# Reading a nanobody interface on an HK97 gp10 family phage protein

A tyrosine sits in a surface loop of the target, an HK97 gp10 family phage protein from Archaea, where two binding loops of a designed nanobody meet it. All structures here are computed, and the effect of each substitution is inferred from prediction rather than measured.

Target sequence: MYNWEDRVFRYGRGKIMISAETFRDAYRIIKESARNGNYIYYSEVMDKLKRLGHRKINRGTIGGIVGEVSIMVANSTNPSVYPSAIVVKKNSIEPGKGFWGLDRGTNPPSMVPPDKRREALSEYQETVFSRVDEW

Starting nanobody: QVQLAESGGGLVQPGGSLRLSCSASGGYFGIYSMGWYRQAPGKQRELVASISPTPDGKTNYADSVKGRFTISRDNVEKRVYLEMNNLKPEDTAVYYCNAERLGVNYWGQGTQVTVSS

Computed backbone of the complex, before any changes:
Amino acid sequence: MYNWEDRVFRYGRGKIMISAETFRDAYRIIKESARNGNYIYYSEVMDKLKRLGHRKINRGTIGGIVGEVSIMVANSTNPSVYPSAIVVKKNSIEPGKGFWGLDRGTNPPSMVPPDKRREALSEYQETVFSRVDEW
Amino acid sequence: QVQLAESGGGLVQPGGSLRLSCSASGGYFGIYSMGWYRQAPGKQRELVASISPTPDGKTNYADSVKGRFTISRDNVEKRVYLEMNNLKPEDTAVYYCNAERLGVNYWGQGTQVTVSS
Repeated sequence: MYNWEDRVFRYGRGKIMISAETFRDAYRIIKESARNGNYIYYSEVMDKLKRLGHRKINRGTIGGIVGEVSIMVANSTNPSVYPSAIVVKKNSIEPGKGFWGLDRGTNPPSMVPPDKRREALSEYQETVFSRVDEW
Repeated sequence: QVQLAESGGGLVQPGGSLRLSCSASGGYFGIYSMGWYRQAPGKQRELVASISPTPDGKTNYADSVKGRFTISRDNVEKRVYLEMNNLKPEDTAVYYCNAERLGVNYWGQGTQVTVSS
């Protein structure tokens, strides 16, 4: 069981607090998709979180929300699993650019050179699905 | 690596219907683009239908089968299907299930579909 915490994100000159419950529910949404063998769009994660009553869910915040899920899971798995690898841009099986900024865990995406990212992404995504019972 | 097995082929009269099924084992089915190809004797293997691993499962069809054939996938059961309606003699071929990722292709052994009077 993960200990989710409130987090403050900075956007321009503003700050947005995202609740621990929002990260927990994002984790559950991504986990359900992984259990079913499915990628999930950022828009779908946003829609599900909004239906659960979470606020401040938009294109500006969703990347940080799913990234925090990955940080928590990556710190608790060995080798690390990064669930946000299966949260993908519309009409794509690729995550947003922020995925490649994740710098926690045993094999962080931030260490992958740009020319190796397509192959590495396949492995990150495969581990999300194959190890779904471990994270 | 993924392993694929087709079923559901057979002999059918023109205008008839068949449903092909392909089961997958090994690998993680949800990451693959899945498809059906066919090969008639003396001809090149050709794409019949494909379905994307994206959440909305975008499909593509050969012009010769549009409106008659429907591809679908079930990621939980690790299956891909081809519903074939209004079959014509020119649909006669061995049908192959395909999985593709990053240019690497995996193939089943094929199932014969014969459309004959």

Numbering is sequential along each chain, not by an antibody scheme. Each variant is made from the current lead, initially the starting nanobody, and compared with it.

## Serine in place of Tyr28, leucine in place of Pro55

The binder's Tyr28, in CDR1, rests against the target's helical residues Phe129 and Ser130. Pro55, in CDR2, nestles among the target's Tyr39, Ile40, Tyr41 and Val88. Does predicted binding drop with serine and leucine here?

Yes, it drops sharply, and no reliable pose emerges. Losing either ring could be responsible.

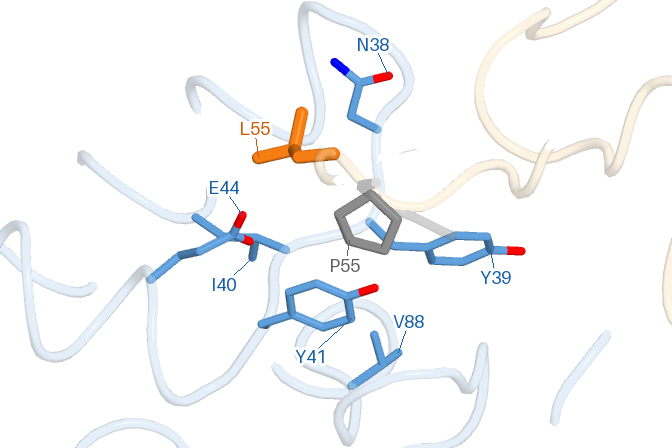
Leucine in place of Pro55 near target Tyr39, Ile40 and Tyr41, with the old side chain gray, the new one orange and target residues blue. Each close-up shows one of several predicted models, with close polar atoms joined by dashes; a bond that most other predictions lack is treated as absent in the text.

## Histidine in place of Arg101

Arg101, in the binder's CDR3, hydrogen-bonds to the target's helical Ser122 and Gln125. Is the histidine version predicted to be a better binder?

No, it is modelled as a poorer one. Histidine bonds to the target's Tyr39 and Gln125 and still touches Ser122, but loses that hydrogen bond. Despite added contacts elsewhere, a short, mostly neutral ring seems an incomplete substitute for arginine.

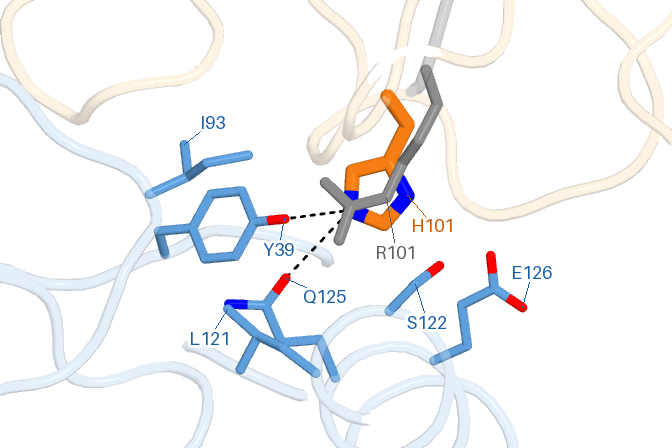
Histidine in place of Arg101, with target Tyr39, Ser122 and Gln125.

## Phenylalanine in place of Pro53, tyrosine in place of Arg101

The binder's Pro53, in CDR2, leans on the target's Tyr39, while Arg101 bonds to Ser122 and Gln125. Following both substitutions, how does predicted binding compare?

It is far worse, with no dependable placement. Crowding near Tyr39 and the loss of arginine's bonds are both plausible causes.

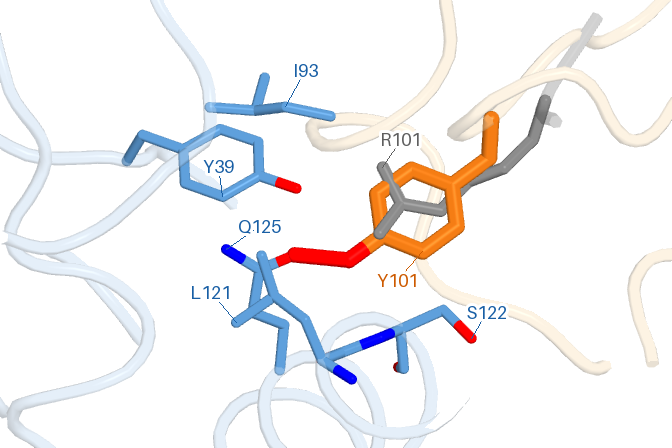
Tyrosine in place of Arg101, with target Tyr39, Ser122 and Gln125.

## Glycine in place of Pro55

The binder's Pro55 fits against the target's Tyr39, Ile40, Tyr41 and Val88. Does glycine improve computed binding?

No, it declines, and the pose becomes uncertain. Glycine removes the ring's nonpolar surface and loosens the backbone, both of which probably matter.

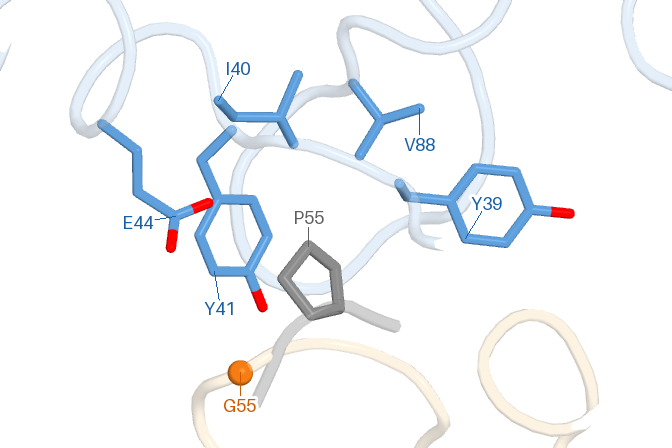
Glycine in place of Pro55, with target Tyr39, Ile40, Tyr41 and Val88.

## Histidine in place of Leu102

Leu102, in the binder's CDR3, only grazes the target's Arg118 and Ser122. Does predicted binding drop with histidine?

No, it holds steady, and the starting design remains the current lead. Histidine settles against Arg118. The binder's Ile31 gains the target's Glu126 while Tyr28 loses Phe129, so the changes may cancel.

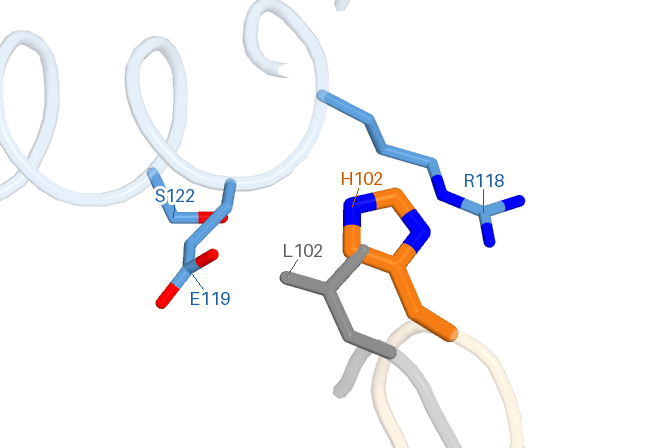
Histidine in place of Leu102, with target Arg118, Glu119 and Ser122.

## Glycine in place of Thr54, valine in place of Asp56

In the binder's CDR2, Thr54 touches the target's Ser92, and Asp56 lies against Tyr41 and hydrogen-bonds to it. Is this variant expected to be a better binder?

No, it is predicted to be much poorer and has no trustworthy pose. Valine's side chain cannot hydrogen-bond and glycine may slacken the loop, but their effects cannot be separated.

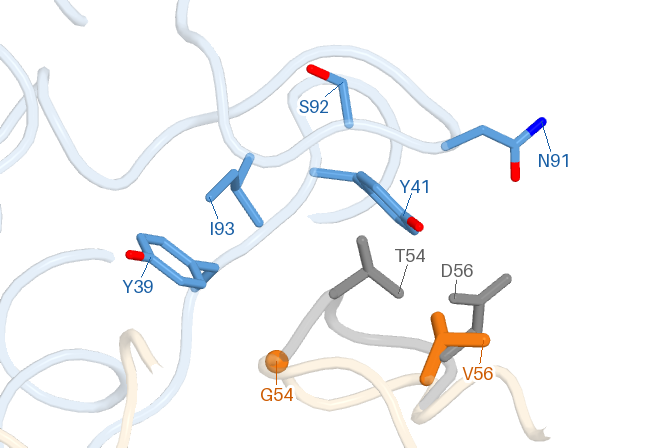
Glycine in place of Thr54 and valine in place of Asp56, laid onto the earlier pose near target Tyr41 and Ser92.

## Leucine in place of Gly30, proline in place of Thr54

Gly30, in the binder's CDR1, brushes the target's Gly37 and Tyr39, while Thr54 meets Ser92. Following these substitutions, how does modelled binding compare?

It is far worse, without a convincing placement. Leucine may be too bulky, or proline may distort CDR2.

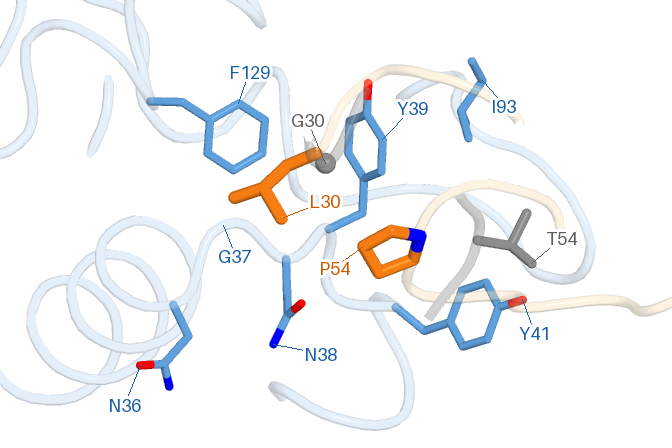
Leucine in place of Gly30 and proline in place of Thr54, laid onto the earlier pose near target Gly37, Tyr39 and Tyr41.

## Valine in place of Arg101

The binder's Arg101 reaches the target's Ser122 and Gln125 with its polar tip. Does valine improve predicted binding?

No, it declines steeply, and the nanobody finds no reliable position. Short, nonpolar valine presumably offers nothing to these polar partners.

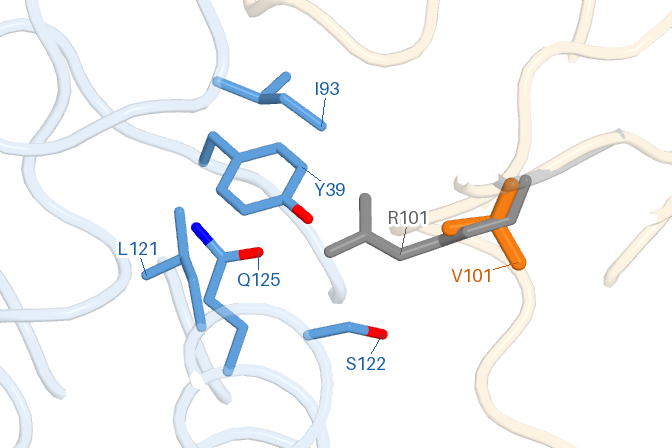
Valine in place of Arg101, with target Ser122 and Gln125.

## Phenylalanine in place of Tyr28, asparagine in place of Gly30

The binder's Tyr28 lies against the target's Phe129 and Ser130, and Gly30 hardly reaches Gly37 and Tyr39. Does predicted binding drop in this variant?

No, it climbs, and this becomes the current lead. Phenylalanine keeps tyrosine's contacts, while asparagine hydrogen-bonds to the target's Asn38 and the backbone of Asn36. The binder's Thr54 also trades Ser92 for a bond to Tyr41, and its Asn75 loses a bond to Asn38. Asparagine's bonds may help, but neither substitution is tested alone.

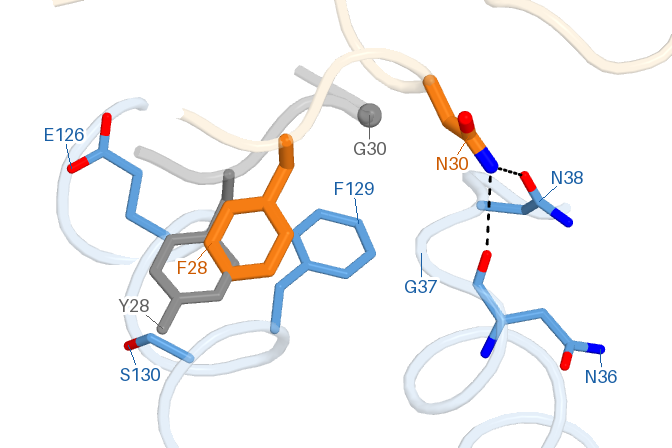
Phenylalanine in place of Tyr28 and asparagine in place of Gly30, with target Asn36, Asn38, Phe129 and Ser130.

## Proline in place of Arg101

In the current lead, Arg101 hydrogen-bonds to the target's Tyr39, Ser122 and Gln125 and forms a salt bridge with Glu126. Is the proline version predicted to be a better binder?

No, it is modelled as a poorer one. Proline makes no lasting contact, and the nanobody shifts, rearranging its CDR1 contacts. Arginine's polar network probably helps hold the pose.

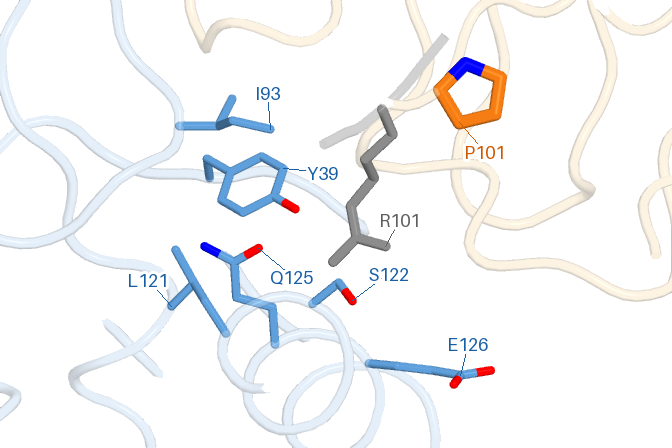
Proline in place of Arg101, with target Tyr39, Ser122, Gln125 and Glu126.

## Serine in place of Asn30

The binder's Asn30 bonds to the target's Asn38 and the backbone of Asn36. Following the substitution of serine, how does predicted binding compare?

It is better, and serine is carried forward. It bonds to the backbone of the target's Gly37 and fits against Gly37 and Phe129. The binder's Phe28 gains Glu126, though Thr54 loses Tyr41. A smaller polar side chain seems to let CDR1 sit snugly between the target's loop and helix.

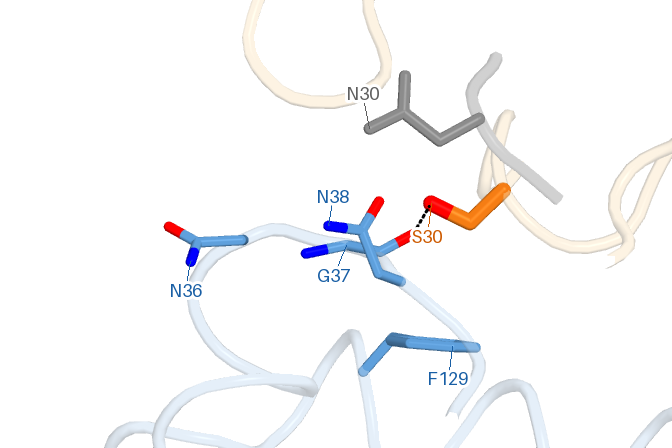
Serine in place of Asn30, with target Asn36, Gly37, Asn38 and Phe129.

## Arginine in place of Pro55

The binder's Pro55 still sits among the target's Tyr39, Ile40, Tyr41 and Val88. Does arginine improve computed binding over the current lead?

No, it declines sharply. Arginine only skims the target's Asn38 and Glu44, the pose moves, and the binder's Ser30 loses its close fit. This largely nonpolar patch appears to suit a compact ring over a long, charged chain.

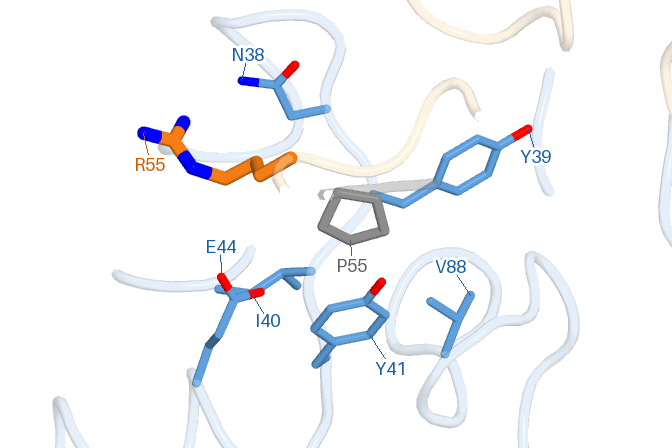
Arginine in place of Pro55, with target Asn38, Tyr39, Tyr41 and Glu44.

## Leucine in place of Arg101

The binder's Arg101 bonds to the target's Tyr39, Ser122 and Gln125. Does predicted binding drop with leucine?

Yes, it drops. Leucine finds no stable partner, and the binder's Pro53 loses touch with Tyr39. As with valine and proline, the likely problem is a side chain that cannot hydrogen-bond.

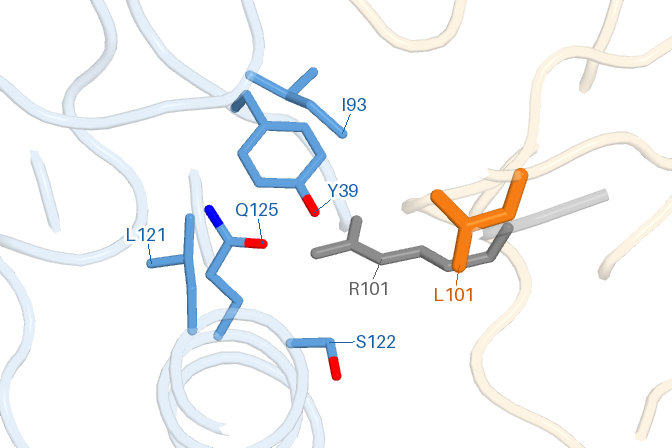
Leucine in place of Arg101, with target Tyr39, Ser122 and Gln125.

## Phenylalanine in place of Leu102

The binder's Leu102 now rests against the target's Arg118. Is the phenylalanine version predicted to be a better binder?

Yes, it is modelled as better and becomes the current lead. The ring keeps Arg118 and also reaches the target's loop residues Ile93 and Glu94. The binder's Ile31 regains Tyr39, while Pro55 loses Val88. Since histidine gave no predicted gain in the starting design, a larger, more hydrophobic ring may be what spans this gap.

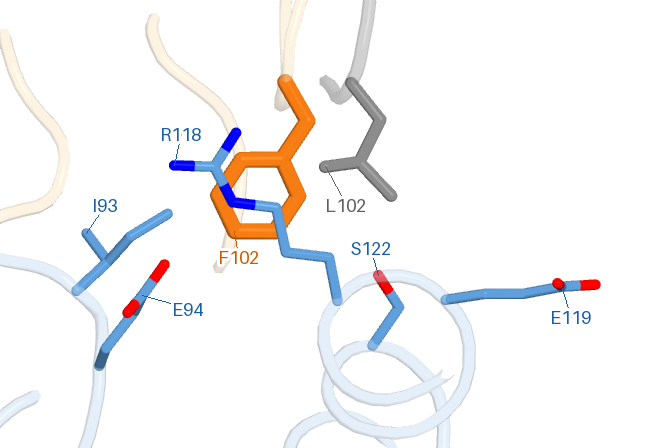
Phenylalanine in place of Leu102, with target Ile93, Glu94 and Arg118.

## Asparagine in place of Ser30, tyrosine in place of Asp56

The binder's Ser30 bonds to the target's Gly37 backbone and touches Phe129, while Asp56 bonds to Tyr41. Following both substitutions, how does predicted binding compare?

It is far worse. Asparagine bonds to the target's Asn38 instead. Tyrosine touches Asn91 and bonds to Tyr41 only through its own backbone, and the binder's Pro55 loses Ile40. Undoing the earlier serine substitution probably costs something, but tyrosine's share is unknown.

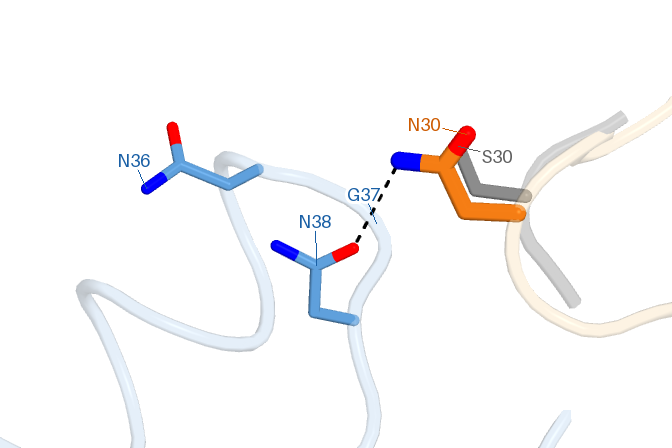
Asparagine in place of Ser30 near target Asn36, Gly37 and Asn38, with the old binder laid onto the new pose.

## Proline in place of Thr54

In the current lead, Thr54 lies against the target's Tyr41. Does proline improve predicted binding?

No, it declines steeply, leaving no credible pose. Three consecutive prolines may force CDR2 out of shape, which could also explain the earlier result with leucine at position 30.

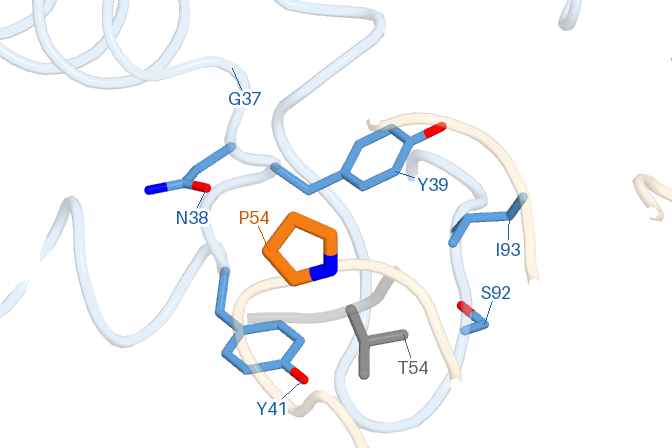
Proline in place of Thr54, with target Tyr39, Tyr41 and Ser92.

## What the predictions favor

The best design carries phenylalanine in place of Tyr28, serine in place of Gly30 and phenylalanine in place of Leu102. It is predicted to bind far better than the start, with a confidently modelled interface.

Final nanobody: QVQLAESGGGLVQPGGSLRLSCSASGGFFSIYSMGWYRQAPGKQRELVASISPTPDGKTNYADSVKGRFTISRDNVEKRVYLEMNNLKPEDTAVYYCNAERFGVNYWGQGTQVTVSS

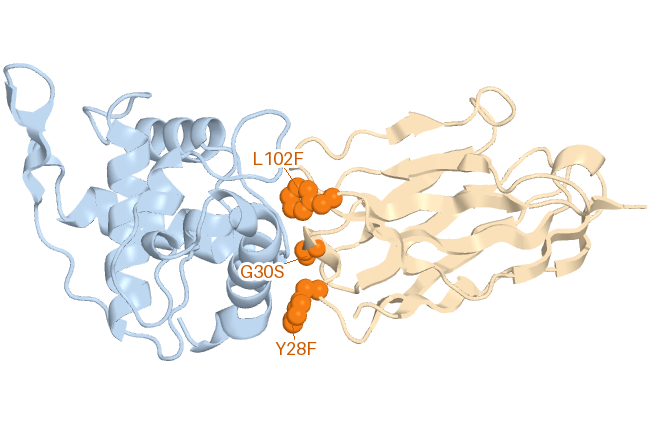
The final complex, with the target pale blue, the binder pale orange and side chains that differ from the start as orange spheres.

Against the target's loop from Tyr39 to Tyr41, the predictions favor keeping CDR2 intact: compact proline at 55, threonine over proline at 54, and probably Pro53 and Asp56, which are changed only alongside other residues. The binder's Ile31 and framework residues Asn75 and Val76 also make contact but are untested.

In CDR1, the predictions favor small, polar serine at 30, bonding to the target's Gly37 backbone. An aromatic ring at 28 lies against the helix around Glu126 and Ser130, though phenylalanine's advantage over tyrosine is unproven. In CDR3, they favor arginine at 101, reaching the target's Tyr39, Ser122 and Gln125, and phenylalanine at 102, spanning Ile93, Glu94 and Arg118.

They weigh against shorter or nonpolar side chains at 101, glycine or a long, charged side chain at 55, and an extra proline at 54.